Reading a nanobody interface with a DUF4258 domain-containing protein

The target, a bacterial DUF4258 domain-containing protein or one domain of it: MRIKFSRHAKRRAKLYRLSLLAIENVLKKENLSLGKHEIVEEMEGQKFPIKIVVSVEEDTVIVITAYPLKRRKKKR

The starting nanobody: EVQLQASGGGLVQAGGSLRLSCAASRSLSSFNVMGWYRQAPGKQRELVASINMFGTTNYPDSVKGRFAISRDNAENTVYLQMNSLKPEDTAVYYCNTVTLRGETFWGQGTQVTVSS

This is the structural model for those sequences.
């Protein structure tokens, strides 16, 4: 099983300073069925949880996008 | 349909080693996870090793450092190398898989007996 990053996912990882290796390490611990998945993980060195969107195919897990789930302070 | 054939069990003295094999009727690339379980008389079946589609392995503390799961994609076979065997490792060992489609299949058991 291979992990591939889309061009969009690579751009998003660069934008948010997300390690591609760290994303791969999160995915390698998962037992994912065929189809689309959203994984939310707290990653070392990151202030916010990271959402990773993947598509699982027969031979490949394609990372579609990844980004931090930032929470904005609400006004009272 | 997936058929799993477990083999390699037998009688061994404490401190010895055995290698179990689990041959699958389909390519291992179609499996999400494969595992080895064991069941001793009067006890519940317990996981002893698993390997996922990326090659990530997991072991309970009772066997960690003594057992090693591996796979050979060319032979459609998963192995369990069991070292430093103890009498408490005596059990029937089963392999299983969960496919990428979420289906679970079990092989028949193979007896492992560890004598003092």
């Amino acid at each position: 099983m291979r992990i591939k990053f889309s061009r969009h996912a690579k751009r998003r990882a660069k934008l948010y300073r997300l390690s591609l290796l760290a994303i791969e390490n999160v995915l390698k611990k998962e037992n994912l069925s065929l189809g689309k998945h959203e994984i939310v993980e707290e990653m070392e060195g990151q202030k916010f949880p990271i959402k990773i969107v993947v598509s699982v195919e027969e031979d490949t897990v394609i990372v579609i996008t990844a980004y931090p789930l930032k929470r904005r302070k609400k006004k009272r | 349909e997936v058929q799993l054939q477990a083999s390699g069990g037998g009688l061994v003295q404490a401190g010895g080693s055995l290698r179990l094999s689990c041959a699958a009727s389909r390519s291992l690339s179609s499996f999400n996870v494969m595992g080895w379980y064991r069941q001793a008389p009067g006890k519940q079946r317990e996981l002893v090793a698993s390997i996922n589609m990326f090659g990530t392995t997991n072991y309970p503390d009772s066997v960690k450092g003594r057992f090693a799961i591996s796979r050979d994609n060319a032979e459609n076979t998963v192995y369990l190398q069991m070292n430093s065997l103890k009498p408490e490792d005596t059990a029937v060992y089963y392999c299983n898989t969960v496919t990428l489609r979420g289906e679970t299949f079990w092989g028949q058991g193979t007896q492992v007996t560890v004598s003092s």

The site includes target L27, K28 and K29 in a helix, I3 and V61 in strands, and M1, E30 through L34, and E58 in loops. Residues are numbered sequentially along each chain, not by an antibody scheme. All structures and outcomes here are computed predictions, with nothing measured in a lab.

At the start, binder N32 and V33 in CDR1 rest against target N31, and N32 hydrogen bonds to the backbone of target N31 and L32. In CDR2, N52 bonds to the backbone of target K28 and E30, and T56 to that of K28. Binder M53 touches target M1 and L32, while F54 lies against target M1, I3, K28 and V61. In CDR3, L100 and R101 both meet target L34. A script picks the substitutions, always in the binder, and each mutant is built on and compared with the best design so far.

L100G, in CDR3, gives a large predicted loss. The leucine sits against target M1 and L34 and shares a backbone-to-backbone hydrogen bond with L34, whereas the glycine mutant has no reliable placement on the target. Glycine could still make that bond, but it offers no side chain to bury and loosens the loop, which probably explains the drop.

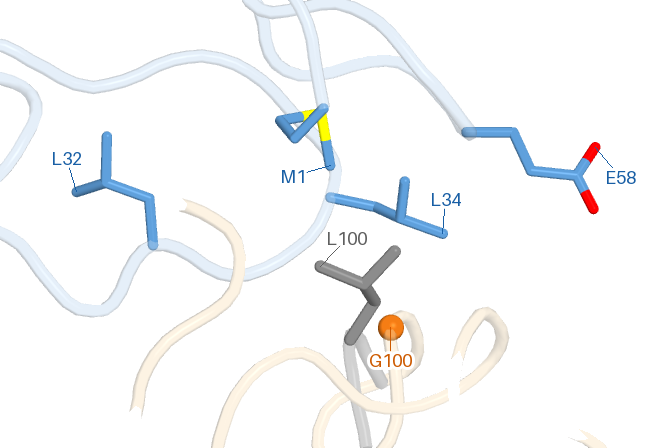
L100G near target M1, L32, L34 and E58, with the old side chain gray, the new one orange and target residues blue. Dashes in these pictures mark polar contacts in a single prediction; a bond that most other predictions lack is treated as absent in the text.

M53I and T56Y, both in CDR2, are expected to help. Isoleucine keeps the methionine's contact with target M1 but gives up L32. Tyrosine trades the threonine's bond to the target K28 backbone for packing against K29, and binder F54 loses touch with target V61. An aromatic ring can lie well along a lysine's hydrocarbon stem, which may outweigh these losses, though neither substitution is tested alone. This mutant becomes the best design so far.

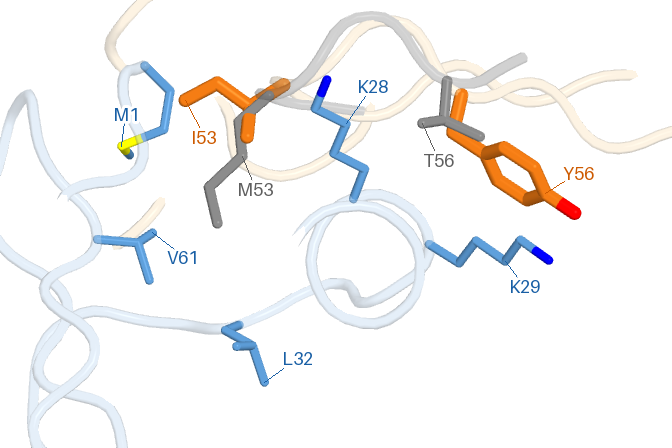
M53I and T56Y with target M1, K28, K29, L32 and V61.

With S30R and V33H in CDR1, predicted affinity rises. The serine has no lasting contact, while the arginine just grazes target E58. Histidine leans on target N31 as valine did. Elsewhere, binder L100 gains contact with target E58, and binder N32 and N52 lose hydrogen bonds to target N31. A positive charge near the glutamate and a polar ring beside the asparagine are both plausible benefits, but the contacts do not settle the cause. Both substitutions carry forward.

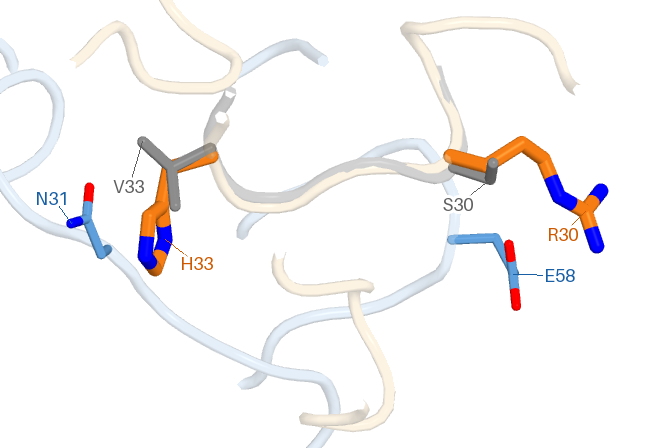
S30R and V33H beside target N31 and E58.

Combining N32D in CDR1 with L100I in CDR3 is expected to hurt badly. Binder N32 had been touching target N31 and L32 and bonding to the L32 backbone, with L100 against target M1, L34 and E58. The mutant has no trustworthy pose. Aspartate adds a charge and lacks the amide's hydrogen bond donor, while isoleucine branches closer to the backbone than leucine. Either could spoil the fit.

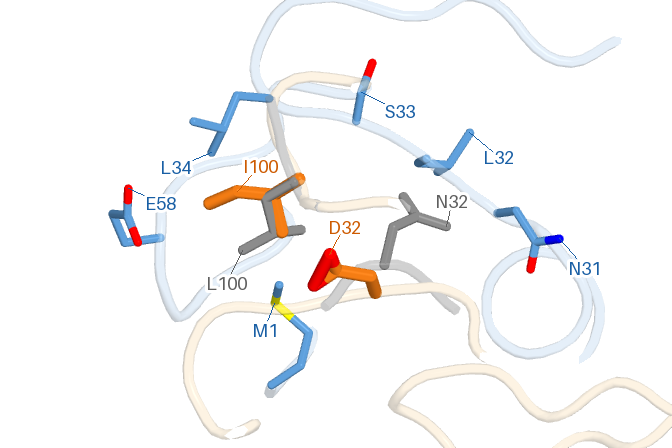
N32D and L100I laid onto the earlier design's pose, near target M1, N31 through L34, and E58.

N32S with L100S is far inferior by the score, and the prediction cannot place it with confidence. Serine at 32 is shorter than asparagine but can still hydrogen bond. Serine at 100 leaves little to cover the nonpolar target M1 and L34, so the glycine result makes it the likelier culprit.

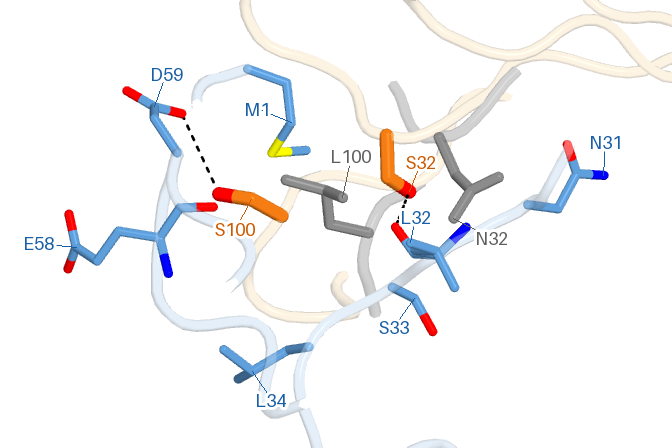
N32S and L100S with target M1, N31 through L34, E58 and D59.

Predicted affinity falls sharply for I53T and Y56W in CDR2. The earlier packing on target M1 and K29 gives way to an uncertain pose. Threonine puts a hydroxyl where a nonpolar group met the methionine, and tryptophan needs more room beside the lysine than tyrosine does. The pair cannot show which matters more.

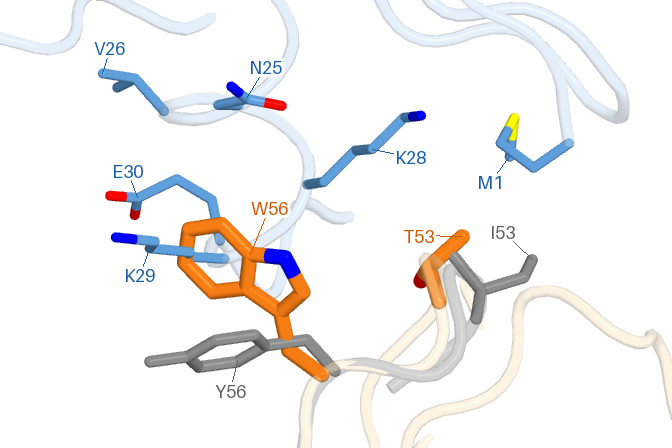
I53T and Y56W laid onto the earlier design's pose, near target M1, N25, V26, K28, K29 and E30.

H33L in CDR1 and F54D in CDR2 bring a large predicted loss, with no dependable pose. Binder H33 had rested on target N31, and F54 on target M1, I3 and K28. Although aspartate might seem a good partner for a lysine, it replaces a broad ring with a small charged group on a mostly nonpolar patch. That looks costly, but the leucine may contribute too.

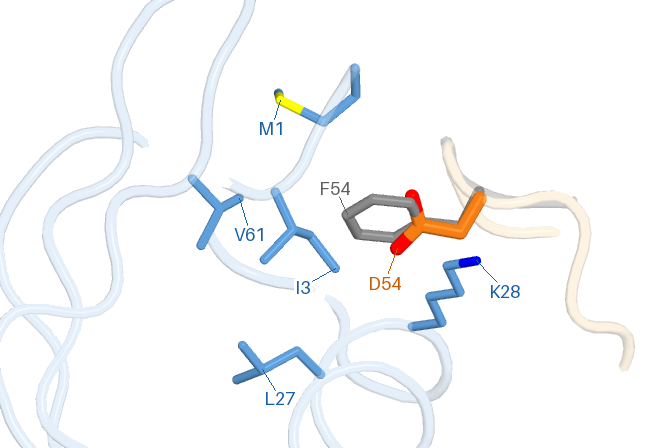
F54D laid onto the earlier design's pose, among target M1, I3, L27, K28 and V61.

R30Y in CDR1 together with I53Y in CDR2 is much inferior by the score. Binder Y53 still packs against target M1 and even adds a hydrogen bond to its backbone. However, Y30 loses the arginine's light touch on target E58, and binder L100 also parts from E58. Lost charge attraction or an awkwardly large ring at 53 may be responsible. An added hydrogen bond does not guarantee a predicted gain.

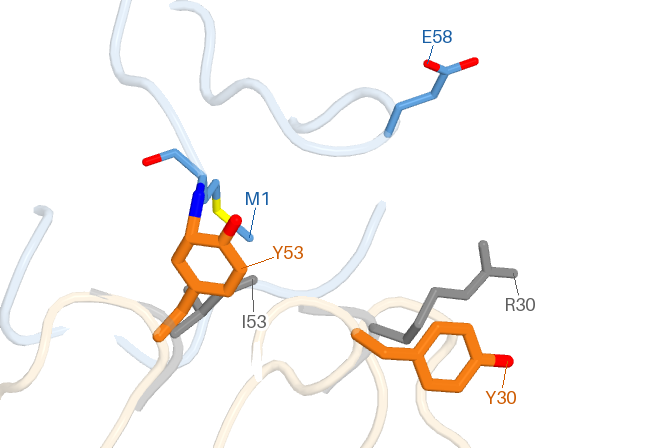
R30Y and I53Y with target M1 and E58.

N32M and L100R, in CDR1 and CDR3, are expected to hurt. Methionine spreads over target N31, L32 and S33 but forfeits the bond to the L32 backbone. Arginine retains the backbone pairing with target L34 and the packing on L34 and E58, and adds bonds to the backbone of target E57 and E58, but it leaves M1. Its long stem may partly stand in for leucine, yet the new contacts apparently do not repay what the two positions give up.

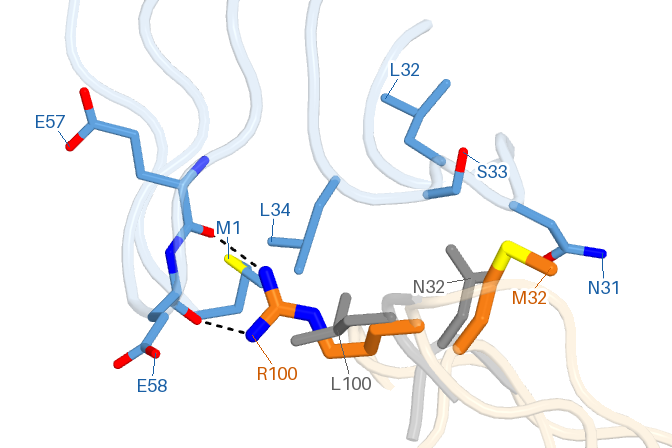
N32M and L100R with target M1, N31 through L34, E57 and E58.

For Y56W in CDR2 and R101K in CDR3, predicted affinity drops steeply and no convincing pose emerges. Binder Y56 had lain along target K29, while R101 only brushed target L34. Lysine preserves the charge at that light contact, and tryptophan at 56 has now appeared in two large predicted losses. Suspicion therefore falls on the bigger ring, without proof.

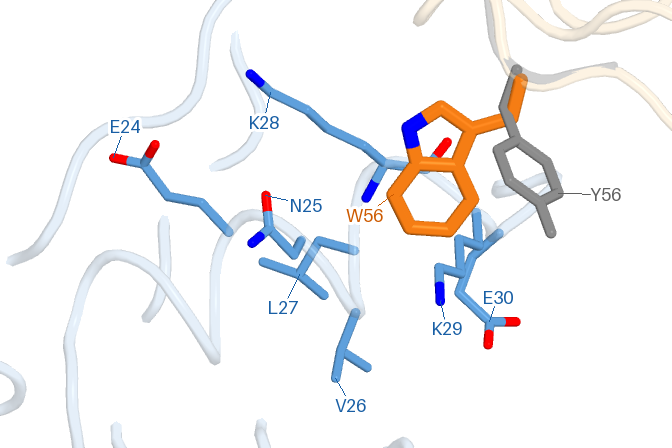
Y56W laid onto the earlier design's pose, beside target E24 through E30.

The CDR2 pair I53K and Y56S produces a large predicted loss and cannot be placed reliably. Lysine brings a charge to the nonpolar contact with target M1, and serine removes the ring that covered target K29. Both may weaken the loop's packing.

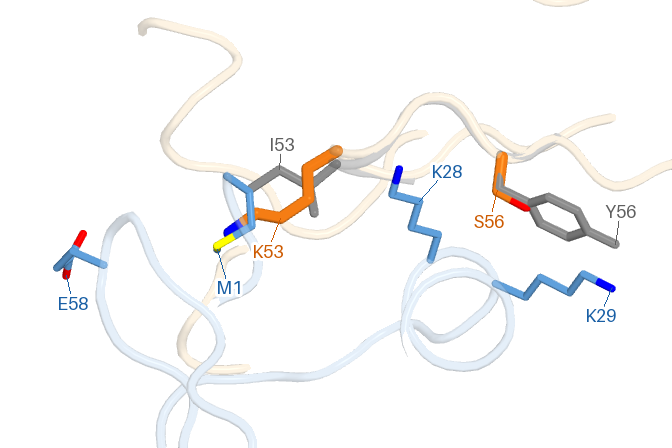
I53K and Y56S laid onto the earlier design's pose, near target M1, K28, K29 and E58.

L100Y, in CDR3, is expected to hurt greatly. Leucine's seat against target M1, L34 and E58 is replaced by an unresolved pose. This substitution stands alone, so the result belongs to it. With both glycine and tyrosine faring poorly, the position seems to need a particular size and shape.

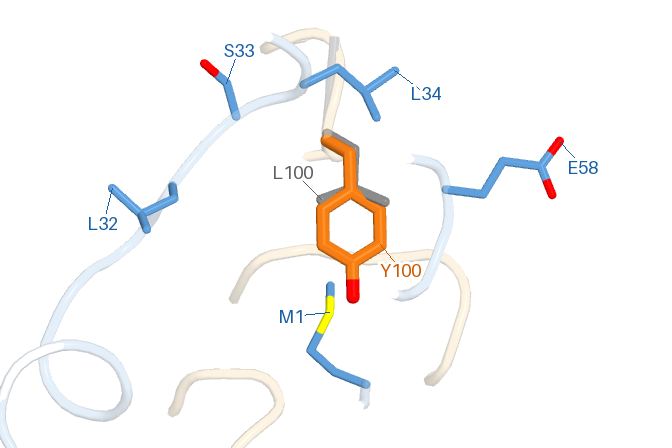
L100Y among target M1, L32, S33, L34 and E58.

With I53V and Y56I in CDR2, predicted affinity falls a long way. Valine still touches target M1, but isoleucine at 56 packs on target K28 instead of K29, and binder H33 loses target N31. The smaller side chains may seat the nanobody differently enough to disturb CDR1, so nonpolar character alone appears insufficient.

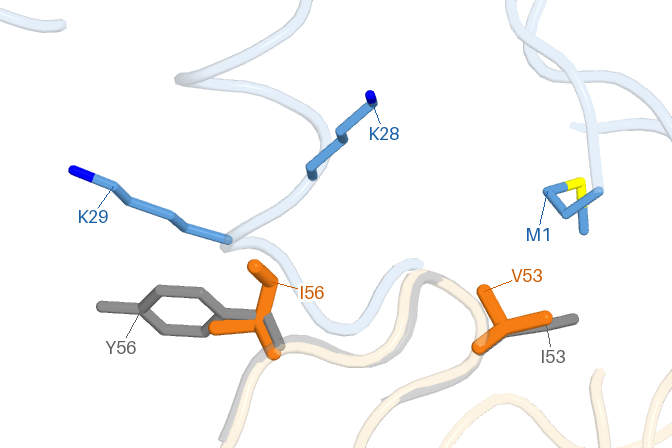
I53V and Y56I with target M1, K28 and K29.

I53V paired with F54H, also in CDR2, is far inferior by the score and leaves the pose in doubt. Valine trims the contact surface offered to target M1, and histidine presents a smaller, more polar ring to target M1, I3 and K28. Since I53V was compatible with a defined pose in the preceding mutant, histidine is the likelier source of the uncertainty, though both may add to the predicted loss.

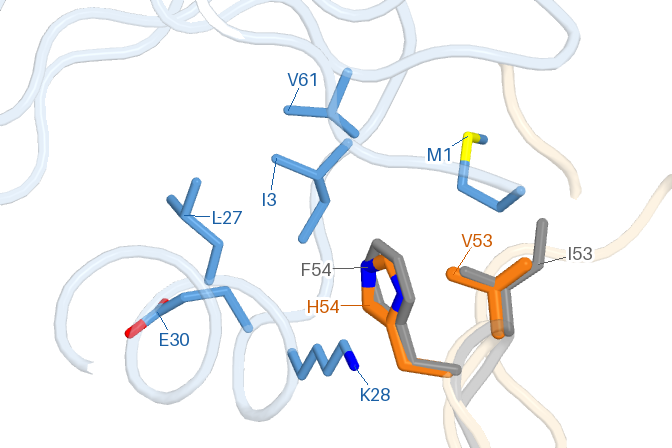
I53V and F54H laid onto the earlier design's pose, near target M1, I3, L27, K28, E30 and V61.

N52F in CDR2 and L100F in CDR3 make for a large predicted loss, again without a credible pose. Phenylalanine's side chain cannot reproduce the hydrogen bonds of binder N52 to the backbone of target K28 and E30. At 100, it puts a ring between target M1 and L34, where tyrosine also fared poorly. Either could account for the result.

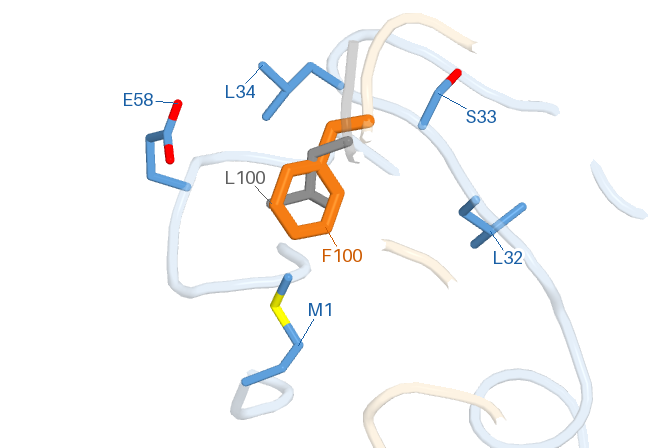
L100F laid onto the earlier design's pose, among target M1, L32, S33, L34 and E58.

N32S on its own, in CDR1, yields a predicted gain and is kept. Serine preserves the hydrogen bond to the target L32 backbone while shedding the asparagine's packing on target N31 and L32. A shorter side chain may make that bond with less crowding. The result also points to L100S as the cause of the earlier double-serine mutant's predicted loss.

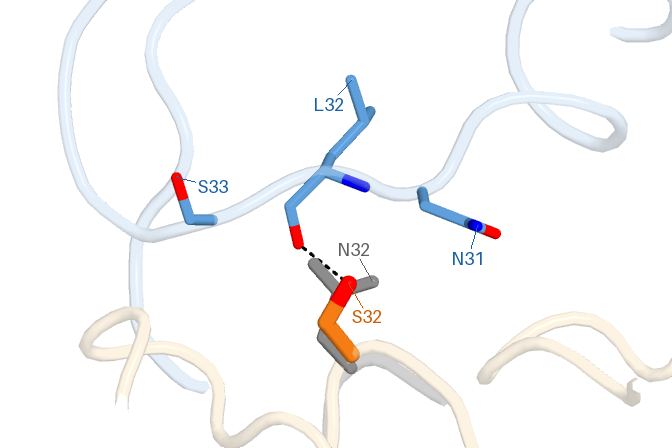
N32S beside target N31, L32 and S33.

This mutant is the best overall, with a confidently modelled interface and predicted affinity far above the start. It carries S30R, N32S, V33H, M53I and T56Y. In its model, binder R101 rests on target L34 and forms a salt bridge with E58.

The final sequence: EVQLQASGGGLVQAGGSLRLSCAASRSLSRFSHMGWYRQAPGKQRELVASINIFGYTNYPDSVKGRFAISRDNAENTVYLQMNSLKPEDTAVYYCNTVTLRGETFWGQGTQVTVSS

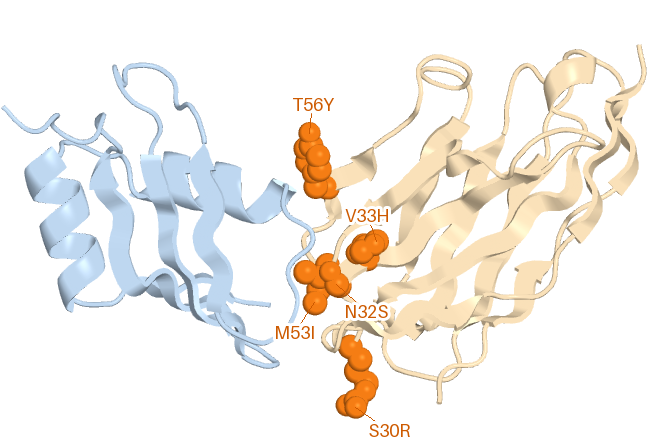
The whole final complex, with the target pale blue, the binder pale orange and side chains that differ from the start as orange spheres.

For this target, the predictions favor a binder that covers the nonpolar surface around target M1 and hydrogen bonds to the nearby backbone. The clearest preference is leucine at binder 100, against target M1 and L34, as every mutant replacing it has lower predicted affinity. In CDR2, they favor I53 on target M1, F54 across target M1, I3 and K28, and Y56 along target K29, with N52 bonding to the backbone of target K28 and E30. These preferences are less certain because they rest on paired substitutions. In CDR1, they favor a small hydrogen bonding residue, serine, at 32 for the target L32 backbone. The best design also has H33 against target N31 and arginines at 30 and 101, though their separate contributions are unknown.

The predictions argue against shrinking binder 100 or making it aromatic. More tentatively, they discourage polar or charged replacements at 53 and 54, smaller side chains or tryptophan at 56, and giving up the backbone hydrogen bonds made from 32 and 52.